# Mutating a minibinder against 2-aminoadipate transaminase

The target is 2-aminoadipate transaminase from Chloroflexota.

Target sequence: MMKQGTDLQTSSFDQMLAYEMVKDGFMDEHIRAIRKVYGERRDVMLAALERYFPEGCSWTRPQGGLFLWARVPEWIDTGDLMAEAVQAQVAYVPGFAFYPDATRGRNTMRLNFSNAGPAQMEEGIRRLGNLLKAKVAEHDRLHAVAA

Starting binder, 66 residues: QFYFFFFAADRDEAIRILRRIVEHFARKAERGSSSGGEDSKKKKEKYTRVVKAIFKAIEREFEDDD

Backbone model:
Amino acid sequence: MMKQGTDLQTSSFDQMLAYEMVKDGFMDEHIRAIRKVYGERRDVMLAALERYFPEGCSWTRPQGGLFLWARVPEWIDTGDLMAEAVQAQVAYVPGFAFYPDATRGRNTMRLNFSNAGPAQMEEGIRRLGNLLKAKVAEHDRLHAVAA
Amino acid sequence: QFYFFFFAADRDEAIRILRRIVEHFARKAERGSSSGGEDSKKKKEKYTRVVKAIFKAIEREFEDDD
Repeated sequence: MMKQGTDLQTSSFDQMLAYEMVKDGFMDEHIRAIRKVYGERRDVMLAALERYFPEGCSWTRPQGGLFLWARVPEWIDTGDLMAEAVQAQVAYVPGFAFYPDATRGRNTMRLNFSNAGPAQMEEGIRRLGNLLKAKVAEHDRLHAVAA
Repeated sequence: QFYFFFFAADRDEAIRILRRIVEHFARKAERGSSSGGEDSKKKKEKYTRVVKAIFKAIEREFEDDD
């Protein structure tokens, strides 16, 4: 008889069945808890984006995963913006980094919501939002005369 | 203390992203170096700070990788 299964089959079949029942219920509870935590972190970031990002921005609202995508006004280059963001101690991935053609994705960024705690996410998004608001105000000033 | 929304899916992605960012800022530094010494120097210092911060974040995040 196969060594892997034989000594375990009689007693271990009952143990395996009991384990599978406990594992399935335990796994269901664990999966639900994990999804709740990630959903809460995602929701914290989504709420912070709504609160702090200026008009003209939009973002994805994923049902899962680790990332969302934000879009800013087309005249804001998120690659160039990184220097100011880092000065405010915020780092994101600029969208151009995901395109072979670096002229694409210049007004998008990828944000990870699974790695930081809620307070850190809110403060980071607040800092990024304030930077974006400053860029919008600067742009509006430069173009008010033309209007 | 950085607020990292940078976290990559894996080490190879992080390295590819870093290379793209370094290339971007290298180009910006070269364009600025032909005019205005003080502003050009400040730009280079800013760009160096960005690259160093991202590199340290990648090192920390993937320290135990191969």

All structures and all changes in binding described here are computational predictions, with no measurement to confirm them.

## p.Phe7Tyr

The p.Phe7Tyr mutation is predicted to be harmless. In the binder's N-terminal loop, Phe7 lies against the target's Asn112 and Asn115 and makes a backbone hydrogen bond to Asn112. Tyrosine, the same ring plus a hydroxyl, rests on the target's Leu66 and Asn112, and its backbone bonds to Arg110 instead. The exchange appears even, and the parent sequence, meaning the best design so far, stays unchanged.

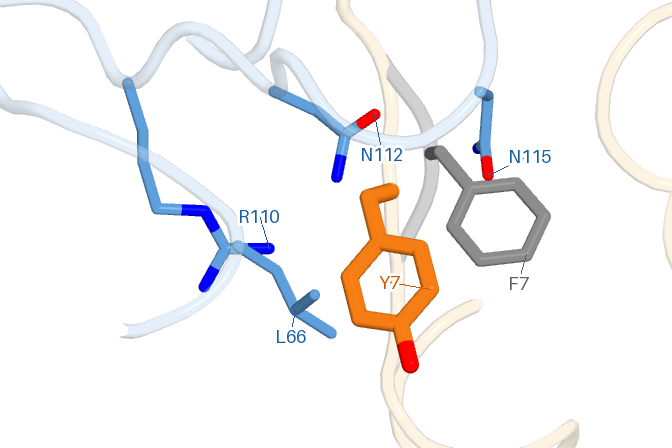
Binder p.Phe7Tyr beside target Leu66, Arg110, Asn112 and Asn115, with the old side chain gray, the new one orange and the target's residues blue. Dashes in these pictures mark polar contacts in a single prediction; only those that persist from model to model count as bonds in the text.

## p.Val50Trp

In the binder's second helix, p.Val50Trp is predicted to be harmful. Both side chains touch the target's Ala83, so the contacts alone do not explain the loss. The bulky indole may fit poorly where a compact valine meets a target helix. Val50 stays.

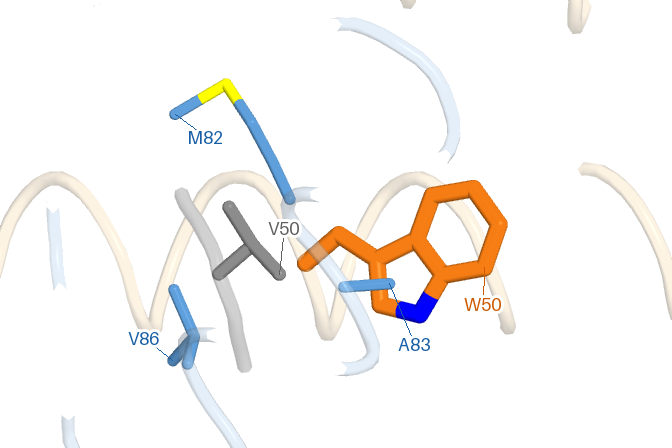
Binder p.Val50Trp with target Met82, Ala83 and Val86.

## p.Phe6Leu

The prediction for p.Phe6Leu is neutral. The binder's Phe6 covers the target's Ala91, Tyr92 and Val93 and shares a backbone hydrogen bond with Ala91. Leucine retains contact with Ala91 and Tyr92, but loses Val93 and the bond as the binder shifts position. That rearrangement may offset the losses. The mutation is not adopted.

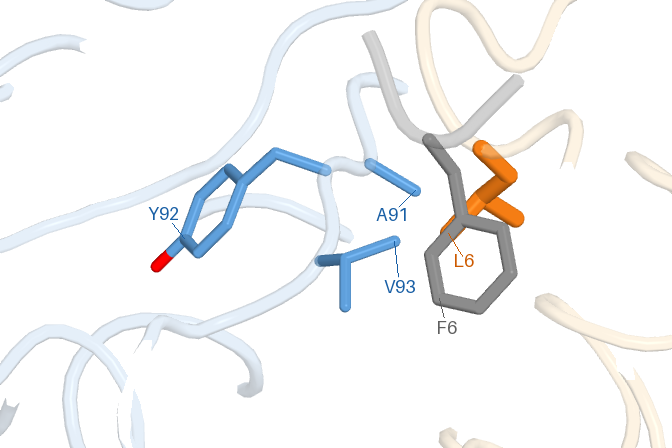
Binder p.Phe6Leu near target Ala91, Tyr92 and Val93, with the old binder overlaid on the new pose.

## p.Arg49Leu

The p.Arg49Leu mutant is expected to bind about as well as the parent sequence. Arg49, in the binder's second helix, has no consistent partner on the target, and leucine only grazes the target's Val86 and Gln87. Binder Ala9 also meets target Phe67, but probably too little surface is buried to matter. Arg49 remains.

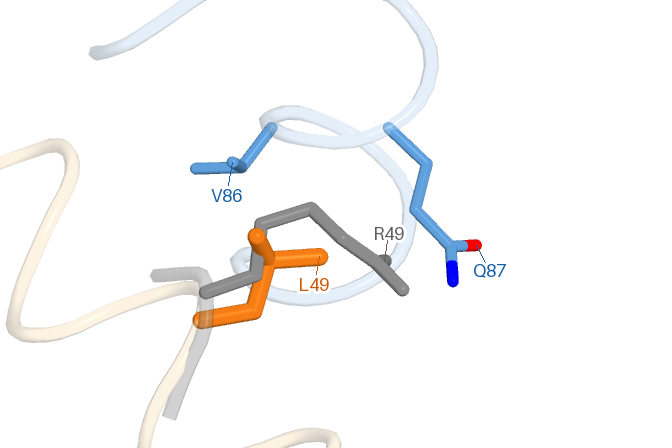
Binder p.Arg49Leu with target Val86 and Gln87.

## p.Phe7Gln

Replacing a ring with an amide, p.Phe7Gln is predicted to be harmless. Like phenylalanine, glutamine contacts the target's Asn112 and Asn115. It hydrogen-bonds to Asn112, while its backbone bonds to target Arg110. These polar neighbors seem to accept either kind of side chain. Extra contacts along the binder's second helix bring no net gain, and Phe7 is kept.

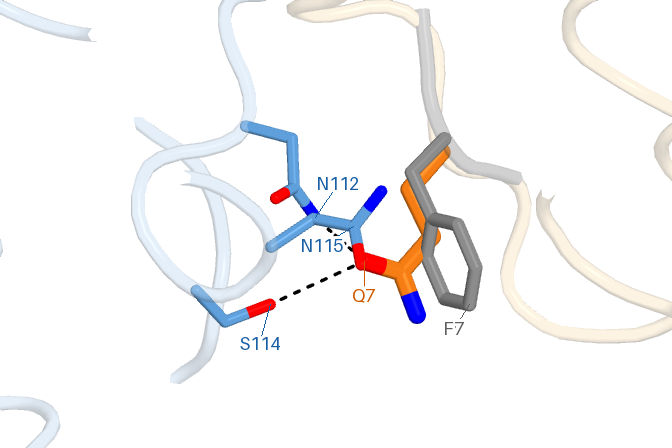
Binder p.Phe7Gln with target Asn112, Ser114 and Asn115.

## p.Lys46Arg

No real change is predicted for p.Lys46Arg. In the binder's second helix, lysine brushes the target's Ala83, whereas arginine settles against it. Binder Val50 and Ala53 also gain contacts with target Met82 and Val86. Alanine offers no charge to pair with, which may be why the two basic residues perform alike. Lys46 stays.

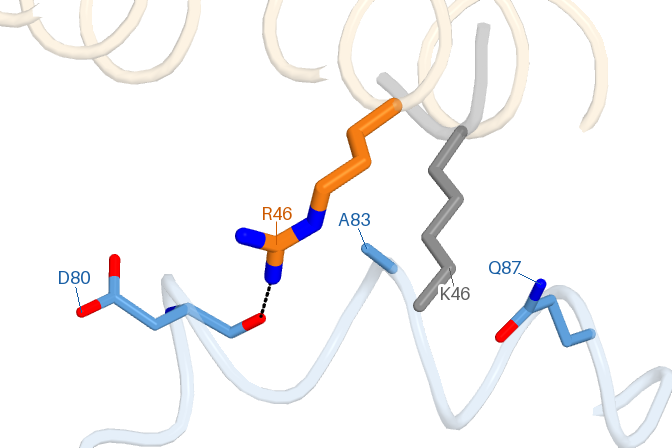
Binder p.Lys46Arg with target Asp80, Ala83 and Gln87.

## p.Tyr47Gln

One residue along the binder, p.Tyr47Gln is predicted to be harmless. Neither tyrosine nor glutamine makes lasting contact with the target, so removing the ring presumably costs the interface nothing. The parent sequence is unchanged.

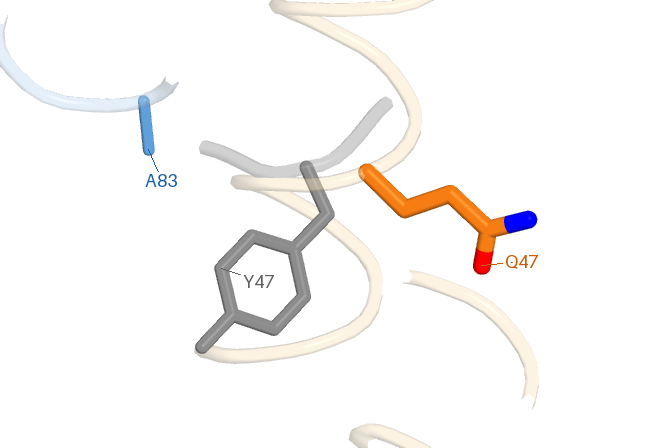
Binder p.Tyr47Gln with target Ala83.

## p.Tyr47Trp

Enlarging the ring with p.Tyr47Trp is predicted to be neutral. Tryptophan engages the target no more reliably than tyrosine does. Binder Val50 picks up target Met82, a contact seen in other neutral mutants too. Tyr47 stays.

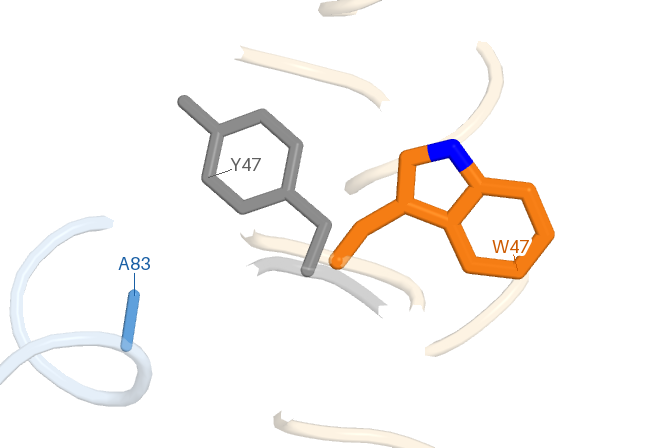
Binder p.Tyr47Trp with target Ala83.

## p.Phe6Asp

The p.Phe6Asp mutation is predicted to be harmless. Aspartate gives up phenylalanine's contacts with target residues Ala91 to Val93 and lies against Asn112. Meanwhile, binder Phe7 leaves Asn112 and moves onto Val93. The loop seems to compensate by putting a neighboring ring on the exposed hydrophobic surface, so a neutral result need not mean an unimportant site. Phe6 is retained.

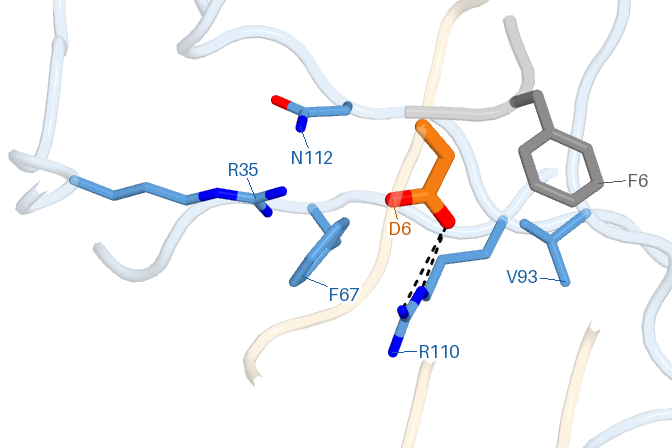
Binder p.Phe6Asp near target Arg35, Phe67, Val93, Arg110 and Asn112, with the old binder overlaid on the new pose.

## p.Ile21Pro

In the binder's first helix, p.Ile21Pro is predicted to be harmful. Isoleucine nestles against the target's Met82 and Pro94, but the proline mutant cannot be placed on the target with confidence. Proline lacks the backbone NH needed for helical hydrogen bonding, so it probably distorts the helix as well as removing hydrophobic bulk. Ile21 stays.

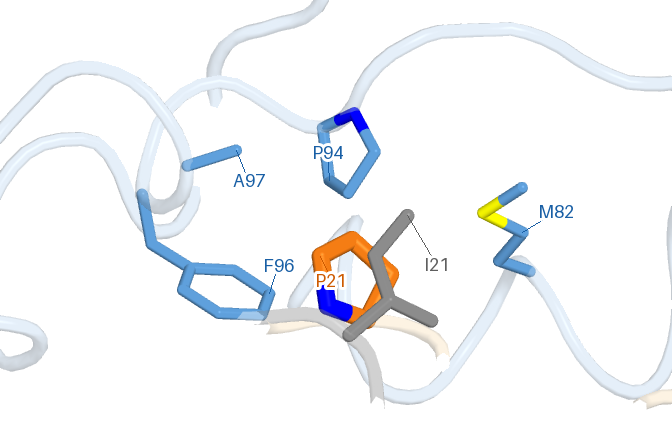
Binder p.Ile21Pro with target Met82, Pro94, Phe96 and Ala97.

## p.Tyr47Val

For p.Tyr47Val, the prediction is little or no effect. Valine, like the tyrosine it replaces, has no stable target partner. Polar, large and small replacements at this binder position all fare alike, suggesting that it contributes little to the interface. The mutation is set aside.

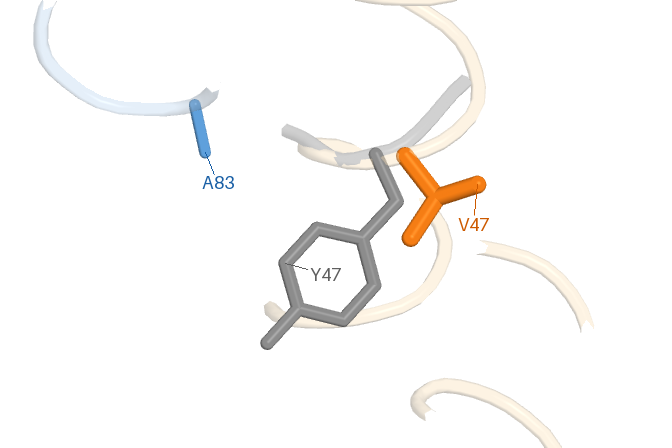
Binder p.Tyr47Val with target Ala83.

## p.Lys28Arg

The p.Lys28Arg mutation is predicted to be helpful. Lys28, in the binder's first helix, forms a salt bridge with the target's Asp80. Arginine pairs with both Asp77 and Asp80, probably because its broad guanidinium group can span two carboxylates. This apparently outweighs having the target's positive Arg106 nearby. Binder Lys46 and Ala53 also gain contacts with target Ala83 and Val86. This mutant becomes the parent sequence.

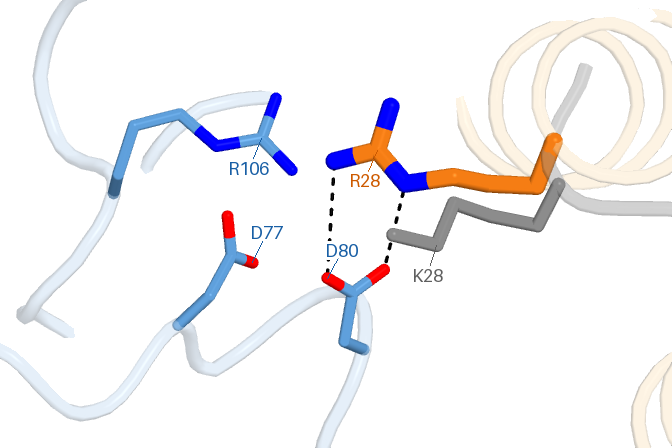
Binder p.Lys28Arg with target Asp77, Asp80 and Arg106.

## p.Arg28His

Against the new parent sequence, p.Arg28His is predicted to be harmful. Histidine is shorter and mostly uncharged at neutral pH, and it holds neither of arginine's salt bridges to target Asp77 and Asp80. Binder Ala53 also loses target Val86. The order of arginine, then lysine, and the loss with histidine suggest that this site rewards a long, positive side chain. Arg28 stays.

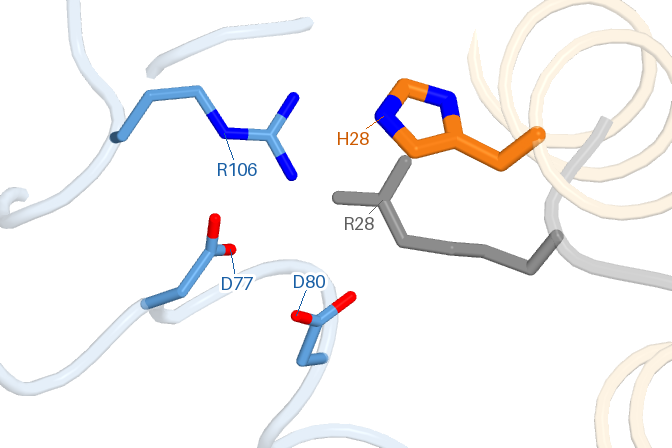
Binder p.Arg28His with target Asp77, Asp80 and Arg106.

## p.Phe2Arg

Near the binder's N terminus, p.Phe2Arg is predicted to be harmless. Phenylalanine only skims the target's Gln89 in this parent sequence, and arginine skims Gln89 and Gln120. Binder Phe4 gains contacts with target Gln89 and Val90, while binder Tyr3 loses its backbone hydrogen bond to target Ala91. These changes seem to cancel, and the mutation is not carried forward.

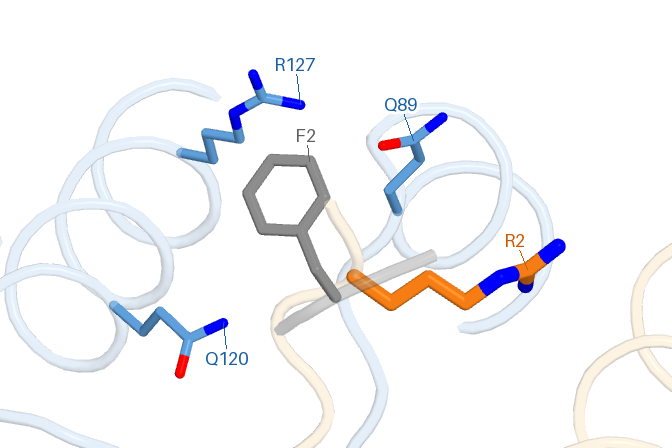
Binder p.Phe2Arg with target Gln89, Gln120 and Arg127.

## p.His24Phe

In the binder's first helix, p.His24Phe is predicted to be helpful. Histidine rests on the target's Gly79 and Phe96 and hydrogen-bonds to Asp80 and Arg106. Phenylalanine cannot make those bonds, but lies against Gly79, Phe96 and Arg106. Elsewhere, binder Arg20 loses its bond to the target's Phe96 backbone, and binder Ala53 and Ile54 lose target Val86 and Met82.

The contacts therefore do not readily explain the gain. One possibility is that a nonpolar ring suits the surface around Phe96 and costs less to remove from water. Phe24 joins Arg28 in the parent sequence.

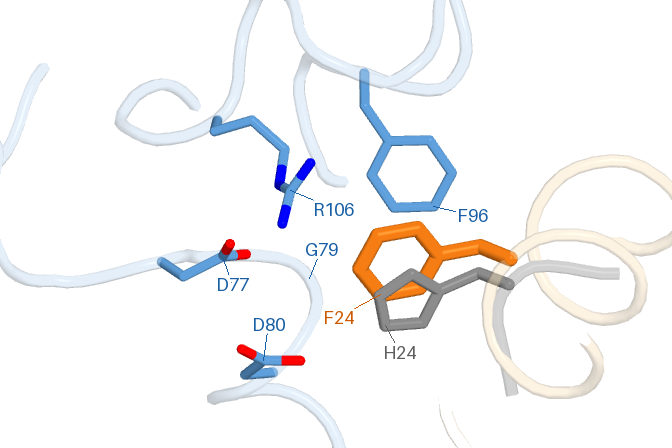
Binder p.His24Phe with target Asp77, Gly79, Asp80, Phe96 and Arg106.

## p.Phe2Arg with Phe24 present

On this parent sequence, p.Phe2Arg is predicted to be helpful. Phenylalanine here sits against the target's Gln89, which arginine hardly reaches. The binder's Tyr3, Phe4 and Phe5 gain contacts with target Val86, Gln89 and Asn115, respectively. Binder Gln1 and Tyr3 lose backbone hydrogen bonds to Gln89, and Tyr3 leaves target Arg127.

The benefit may come from resettling the loop, since arginine itself does little at the interface. The same mutation was neutral with His24 present, so its predicted effect depends on the surrounding sequence. It is carried forward.

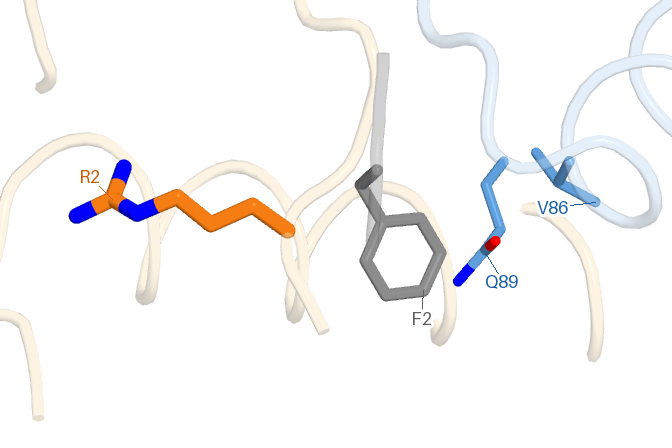
Binder p.Phe2Arg in the Phe24 background, with target Val86 and Gln89.

## What the target wants from a binder

The best design combines p.Phe2Arg, p.His24Phe and p.Lys28Arg. It is predicted to bind far better than the starting binder, and its interface is modelled with confidence.

Final binder: QRYFFFFAADRDEAIRILRRIVEFFARRAERGSSSGGEDSKKKKEKYTRVVKAIFKAIEREFEDDD

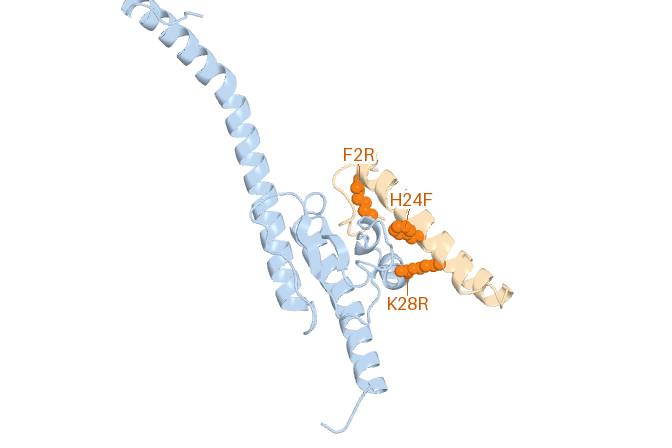
The final complex, with the target pale blue, the binder pale orange and the side chains that differ from the start as orange spheres.

The predictions favor an aromatic N-terminal loop that makes backbone hydrogen bonds to the target's Gln89, Ala91 and Asn112. Relative to the start, this loop has slid by one residue. Binder Phe4 now occupies Tyr3's site by target Val90 and Arg127, and Phe7 covers target Ala91 to Val93. Binder Phe6 takes over Phe5's hydrophobic pocket, which includes target Met45, Leu111, Met121 and Ile125. The tolerance seen earlier at positions 6 and 7 may not hold in this arrangement.

On the binder's first helix, the predictions favor phenylalanine at 24 against target Phe96, and arginine at 28 bridging target Asp77 and Asp80. Binder Ile17, Ile21 and Phe25 add hydrophobic contacts along target Val93 to Phe98, while binder Glu13 pairs with target Arg110. On the second helix, Val50, Ala53 and Ile54 provide compact nonpolar surfaces for target Met82, Ala83 and Val86.

The changes tried at binder positions 46, 47 and 49 offer no predicted gain. The predictions argue against proline at 21, histidine at 28 and tryptophan at 50.